A binder at this site has to cover exposed leucine, valine and tryptophan side chains while accommodating the charged residues around them, mostly basic but some acidic. The target is the NADH:ubiquinone oxidoreductase intermediate-associated protein 30 domain-containing protein from Nonlabens. However plausible they look, all structures and binding effects here are computed predictions, not measurements.

Target sequence: MKKAITLIPTEITFGIHQYRYRWLPLDDKVTGGESTSKLELHHNRITYSGIIKNINNSAWSCMRSNKINQDLSTHTLVEIKLKTDGRPYAFEMEYNEGWQNEKLSFMIHTLPYRWTTVQLPIAEFKHMKFRQILDKELEKNVLSHILRYSFHVAEEITGPFQLEVEYIKFL

Starting minibinder, 84 residues: SIKKVREAMRRLFGVLDKGLREIIDKVKNPEFRSRARTLLRRLLAARAAGDNNEIINVLLDAQDLAFEVEDDDPSMDGDYILDQ

Modelled complex:
């Protein structure tokens, strides 16, 4: 019988009482687009919303955390409680300094307008660069140096979008 | 279009130049001022080289600095960098 491993959970909460993580939008204006977004902090959640426009082949937005230095090499699961508008959203983990460099990504699909708790096995995250999945194995040394978290509007579907997040847990 | 990207980068450069100089001029912590000076040098070099990706990297690093400045002294408002 395998012994239960004591894990020190890492939890990201949202709301007026959390202090470790700061989130900012980064929109496609930096690549010539006209998409807009905003973050609204509520008591126990964050709302990420905006409008995706397809201008100059740029149609994206993300919300991106401040730089942290997190070792996730002992964790196996990301649990997120969120409510979407039905669009897919990618949860991403950056391990390189430059915003254009490769990152780990997991595409989240849910029914619209319902609070859902999703389970993302860390082993199933994919290496991604410029929205293209790379054929690489996930190595433990990548997980020991996680620098930032982000949510990305994952498709070039234009129009309004809305994502609300209550928490992110690493188990 | 090339014109839209160029205008966006010009605006971004202006916001960063102003915000970093405000940190250099007004923030009490000398470590934060030193980091702001380094970012400003990177910004100027990136503009001279036409390196738009580096200007964006400077933005992201400057936003991290602005958060730390605000955490250290809540009376210092970092919105001039954070809202761009």
């Amino acid at each position: 019988m395998k012994k239960a491993i004591t894990l020190i959970p890492t939890e990201i909460t949202f709301g007026i009482h959390q202090y470790r993580y700061r989130w900012l939008p980064l929109d496609d204006k930096v690549t010539g687009g006209e998409s807009t977004s905003k973050l609204e902090l509520h008591h126990n959640r964050i709302t990420y919303s905006g409008i995706i426009k397809n201008i100059n082949n740029s149609a994206w937005s993300c919300m991106r955390s401040n730089k942290i230095n997190q070792d996730l090499s002992t964790h196996t699961l990301v649990e997120i409680k969120l409510k979407t508008d039905g669009r897919p959203y990618a949860f991403e983990m950056e391990y390189n300094e430059g915003w254009q460099n490769e990152k780990l990504s997991f595409m989240i699909h849910t029914l619209p307008y319902r609070w859902t708790t999703v389970q993302l096995p860390i082993a199933e995250f994919k290496h991604m660069k410029f929205r293209q999945i790379l054929d690489k194995e996930l190595e433990k040394n990548v997980l020991s140096h996680i620098l930032r978290y982000s949510f990305h509007v994952a498709e070039e579907i234009t129009g309004p979008f809305q994502l609300e997040v209550e928490y992110i847990k690493f188990l | 279009s090339i014109k839209k990207v160029r205008e966006a980068m010009r605006r971004l450069f202006g916001v960063l130049d102003k915000g970093l100089r405000e940190i250099i001029d007004k923030v009490k912590n000398p470590e934060f001022r030193s980091r702001a000076r380094t970012l400003l040098r990177r910004l100027l070099a990136a503009r001279a080289a036409g390196d738009n990706n580096e200007i964006i990297n400077v933005l992201l690093d400057a936003q991290d600095l602005a958060f730390e400045v605000e955490d250290d002294d809540p009376s210092m408002d970092g919105d001039y960098i954070l809202d761009q």

Binder helix 3 supplies most of the interface. Its I56, L60 and F67 lie against a target surface that includes V30, W99 and L24, while its acidic side chains pair with target R22 and R148. Helix 1 adds a salt bridge from binder K4 to target E34. Each variant makes substitutions in the baseline, the best binder so far.

The M9->V/D61->P/D64->T/F67->L variant's affinity is estimated to be far lower than that of the starting baseline. No reliable pose emerges. In the baseline, D64 pairs with target R148 and hydrogen-bonds to the backbone of target K67, while F67 covers target R22, L24 and N66. Losing the charge, losing the ring or putting proline in helix 3 could each be responsible.

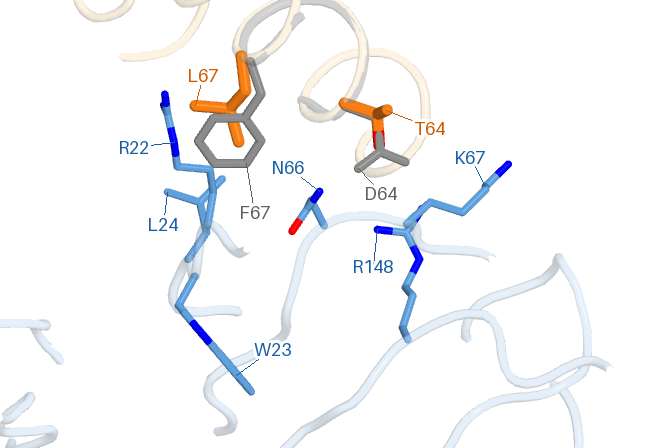
F67->L and D64->T are overlaid on the earlier pose near target R22, L24 and R148, with old side chains gray, new ones orange and target residues blue. The close-ups each come from a single predicted structure, whose polar contacts are dashed; only those that persist from model to model count as bonds in the text.

With N53->D, the design likely ranks above the baseline as a binder. N53, in helix 3, only grazes target W99 and Q100, whereas aspartate forms a hydrogen bond to that glutamine. A carboxylate is a stronger acceptor than an amide of similar size, which may explain the gain. D53 is carried forward.

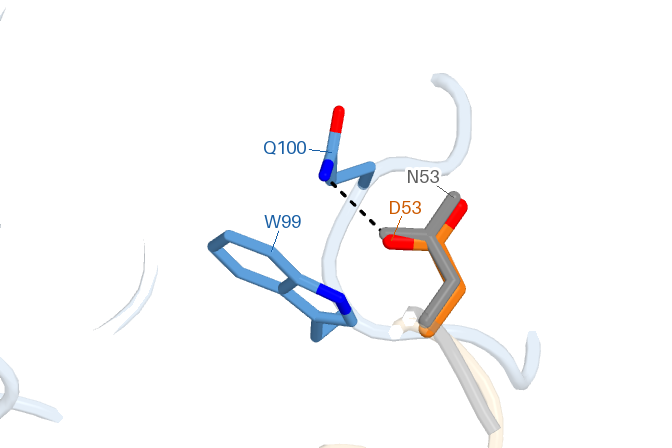
N53->D is shown beside target W99 and Q100.

The predicted call for K4->F is that binding is down. The helix 1 lysine's salt bridge to target E34 gives way to a ring resting on target N56. Elsewhere, binder D53 gains packing against target Q100, and binder F67 loses target N66. The new packing apparently does not repay the lost charge pair.

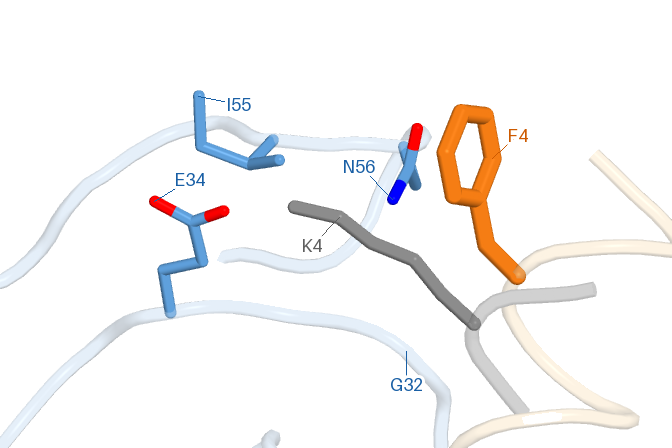
K4->F is shown with target G32, E34, I55 and N56.

The computed affinity of K4->Y/Q63->V/L82->P, set against the baseline, comes out far behind. The variant cannot be placed with confidence. It removes the charge facing target E34 and alters both Q63 and L82, which touch target L24. Proline may also disturb helix 4, but these effects cannot be separated.

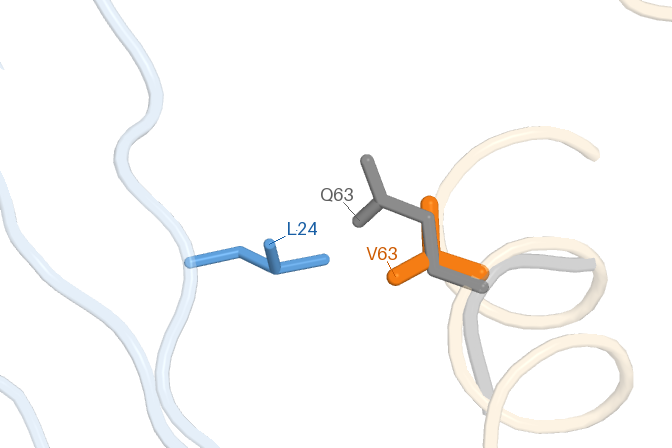
Q63->V is overlaid on the earlier pose next to target L24.

Under D64->G/F67->M/Q84->S, binding is predicted to be much worse, and the pose is uncertain. Glycine cannot reproduce the salt bridge to target R148 and may loosen helix 3. Methionine lacks the flat ring that lies over target R22 and L24, and serine shortens the terminal residue that touches target L26. Any of these may contribute.

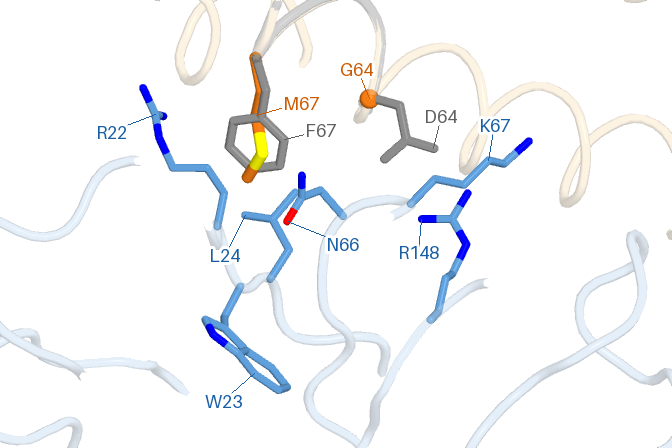
F67->M and D64->G are overlaid on the earlier pose near target R22, L24, N66 and R148.

Relative to the baseline, K4->R/L60->M/Y80->F is expected to bind better. R4 keeps the salt bridge to target E34 and now packs against it too. M60 retains leucine's contacts with target R64 and W99 and also reaches target R148, while position 80 in helix 4 makes no lasting contact either way. Longer reach at 4 and 60 is a plausible cause, though neither is isolated. Binder Q84 also gains a hydrogen bond to target D27. All three substitutions enter the baseline.

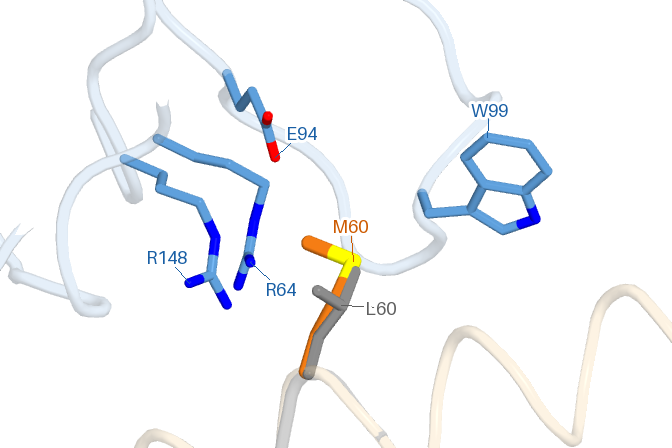
L60->M is shown among target R64, E94, W99 and R148.

The D53->G/D61->N/F67->H variant's affinity is estimated to be far lower than the baseline's. By now, D53 hydrogen-bonds to target W99 and Q100, and D61 pairs with target K67 despite lying near the target's acidic E97. The variant removes both carboxylates and puts a more polar ring by target L24. These losses may add up, but there is no dependable pose to inspect.

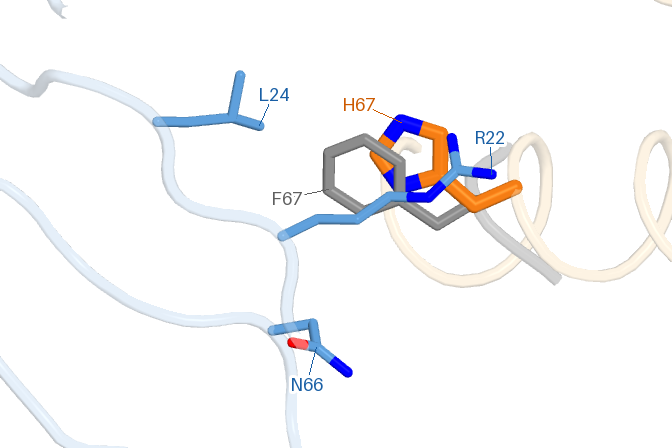
F67->H is overlaid on the earlier pose beside target R22, L24 and N66.

With A8->K/D61->F/E70->I/Q84->L, the design likely ranks far below the baseline as a binder. Its placement is unresolved. Nonpolar side chains replace those making salt bridges to target K67 and R22 and a hydrogen bond to target D27. The new lysine also occupies a position bordering target K29, so repulsion may compound the loss of polar contacts.

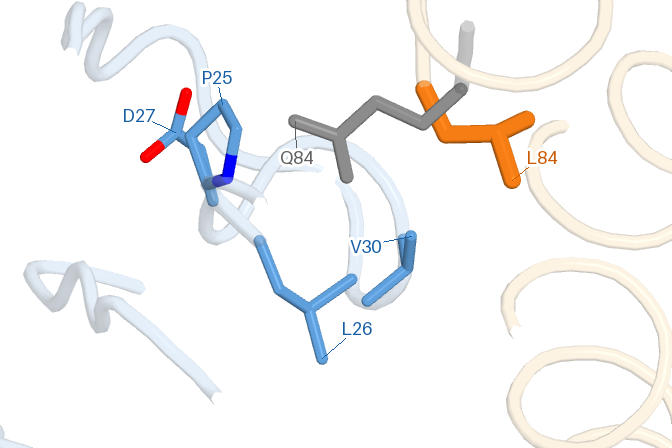
Q84->L is overlaid on the earlier pose near target P25, L26, D27 and V30.

For F32->L/R47->H/A66->V/G78->L, the prediction is that binding is up. None of these positions, in helix 2, helix 3 and a loop, holds a contact with the target before or after. Binder D61 gains a salt bridge to target R148, while binder D53, E70 and Q84 lose polar links to target Q100, R22 and D27, respectively. The contacts do not readily explain the gain, which might reflect packing within the binder. All four substitutions are kept.

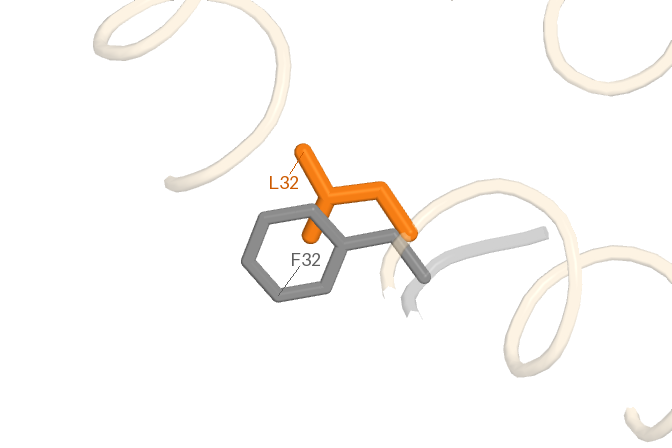
F32->L is shown with no target residue close enough to draw.

The modelled affinity of S34->G comes out about even with the baseline. This helix 2 position stays off the interface. Elsewhere, binder L12 picks up target V30 and binder D61 loses its bridge to target R148, with little apparent net effect. The baseline keeps serine.

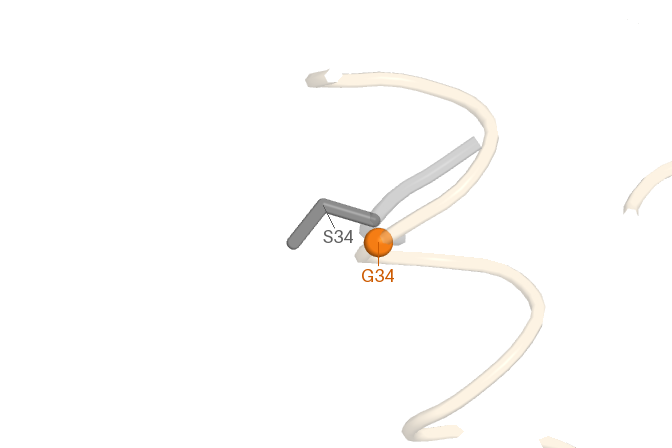
S34->G is shown with no target residue in drawing range.

Under D25->N, predicted binding is essentially unaffected. Neither the acid nor the amide at this helix 1 position engages the target, so the charge seems to matter little. The baseline is unchanged.

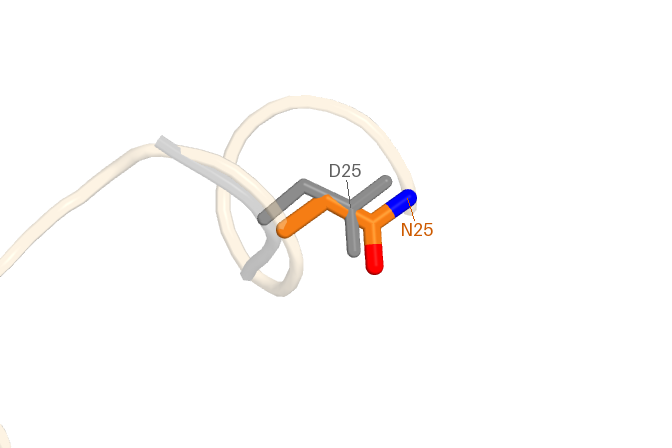
D25->N is shown without any nearby target residue.

Relative to the baseline, E70->M is expected to bind about the same. E70, in helix 3, has already lost its salt bridge to target R22, and methionine finds no persistent contact either, so there is presumably little to lose. Glutamate stays.

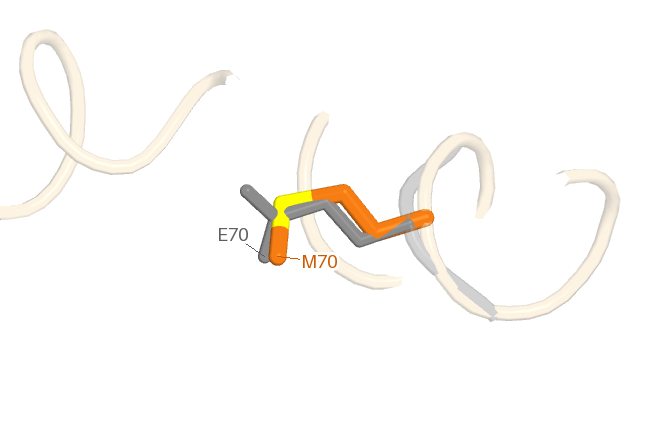
E70->M is shown with no target residue near enough to include.

The S1->T/R4->N/D61->Y/Q63->F variant's affinity is estimated to be far below the baseline's, and no trustworthy pose is found. Baseline R4 pairs with target E34, hydrogen-bonds to the backbone of target G32 and leans on target N56, while D61 bridges to target K67 and R148. Neutralizing both binder residues is a likely cost, although the changes at the N-terminus and beside target L24 may also matter.

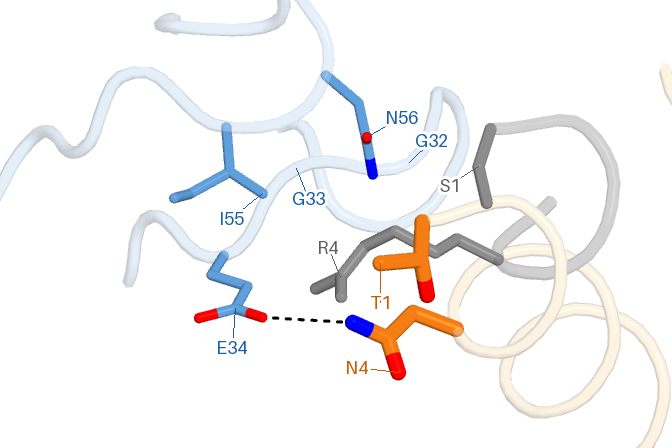
R4->N and S1->T are overlaid on the earlier pose near target G32, E34 and N56.

With D53->E, the design likely ranks below the baseline as a binder. Glutamate keeps the hydrogen bond to target W99 and adds packing against target W99 and Q100, while binder M60 gains target L26. These contacts do not account for the decline. Perhaps the longer, more flexible side chain costs more to hold in place.

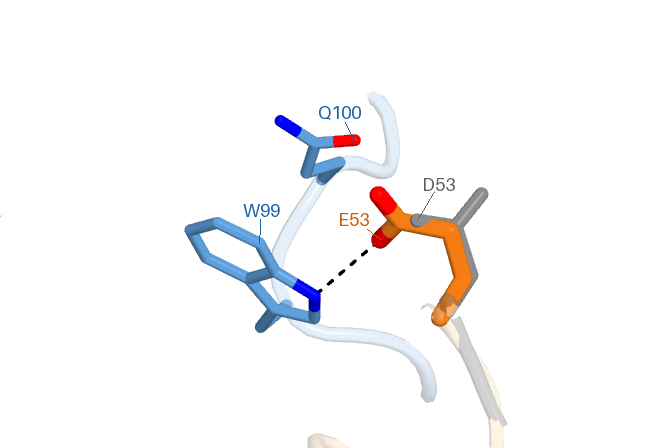
D53->E is shown beside target W99 and Q100.

The computed call for R4->F/A8->G/L59->F/F67->L is that binding is sharply down. F4 lies on target W99 instead of pairing with target E34. Binder S1 and M9 lose target N56 and V30, and binder I2 meets target W99 and F130, suggesting that helix 1 shifts. G8 still only brushes target K29. In helix 3, F59 gains target L26, but L67 lacks the ring's contact with target L24, and D61 loses its bridge to target R148. The new nonpolar contacts seem a poor exchange.

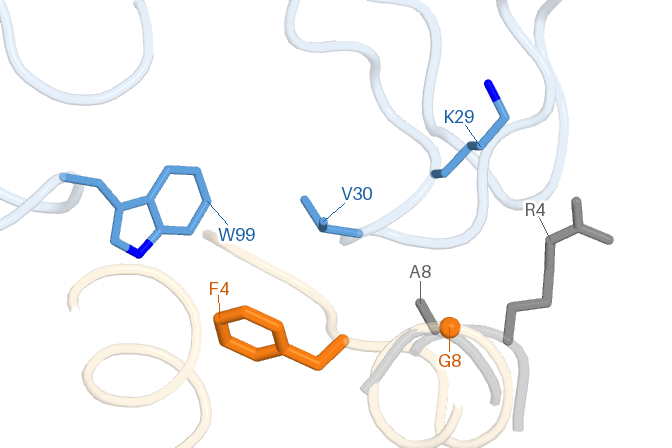
R4->F and A8->G are shown near target K29, V30 and W99, with the old binder overlaid on the new pose.

Set against the baseline, the predicted affinity of R4->Y/V5->T/L12->I comes out behind. Y4 gives up target E34 to pack against target V30 and W99, hydrogen-bonding to the latter. Position 5 moves from target T31 to G32, and I12 settles against target V30. Binder S1 and D53 lose their hydrogen bonds to target N56 and W99. Helix 1 again appears displaced when position 4 loses its charge, though the other substitutions may share the blame.

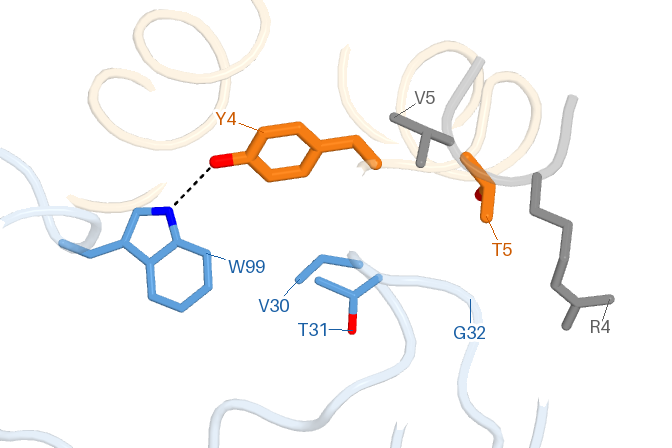
R4->Y and V5->T are shown near target V30, T31, G32 and W99, with the old binder overlaid on the new pose.

The best design overall carries K4->R/F32->L/R47->H/N53->D/L60->M/A66->V/G78->L/Y80->F. Its modelled interface is confident, and it is predicted to bind far better than the start.

Final sequence: SIKRVREAMRRLFGVLDKGLREIIDKVKNPELRSRARTLLRRLLAAHAAGDNDEIINVLMDAQDLVFEVEDDDPSMDLDFILDQ

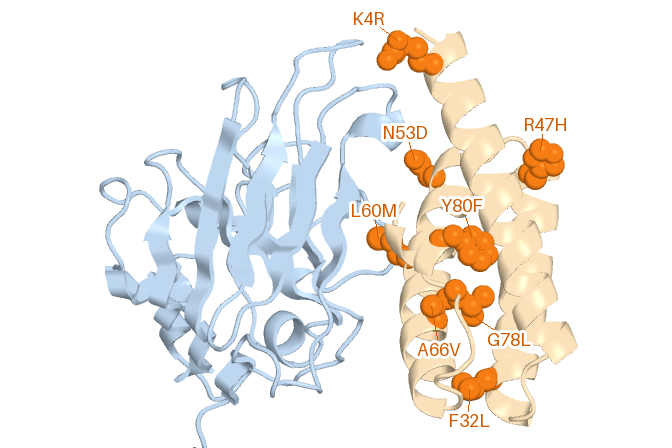
The final complex is shown with the target pale blue, the binder pale orange and the side chains that differ from the start as orange spheres.

The predictions favor a binder that combines nonpolar packing along helix 3 with matched charges around it. In the best design, binder I56 and M60 lie against target W99, V5 and M9 meet target T31 and V30, and Q63, F67 and L82 gather on target L24. Binder S1 and N57 add hydrogen bonds to target N56 and W99. Position 4 does best with a long cationic side chain facing target E34, and position 53 with aspartate, which outperforms both asparagine and glutamate in single substitutions. Acids at 61 and 64 complement target K67 and R148, and binder D71 pairs with target R22.

The predictions disfavor an aromatic residue at 4, even when it adds packing. Every variant that removes the acid at 61 or 64, replaces F67 or puts proline in a helix fares far worse, though always alongside other substitutions. Positions 25, 34 and 70 tolerate the changes tried, and the joint gain at 32, 47, 66 and 78 suggests that residues away from the interface are worth varying while the main charge pairs and nonpolar contacts stay in place.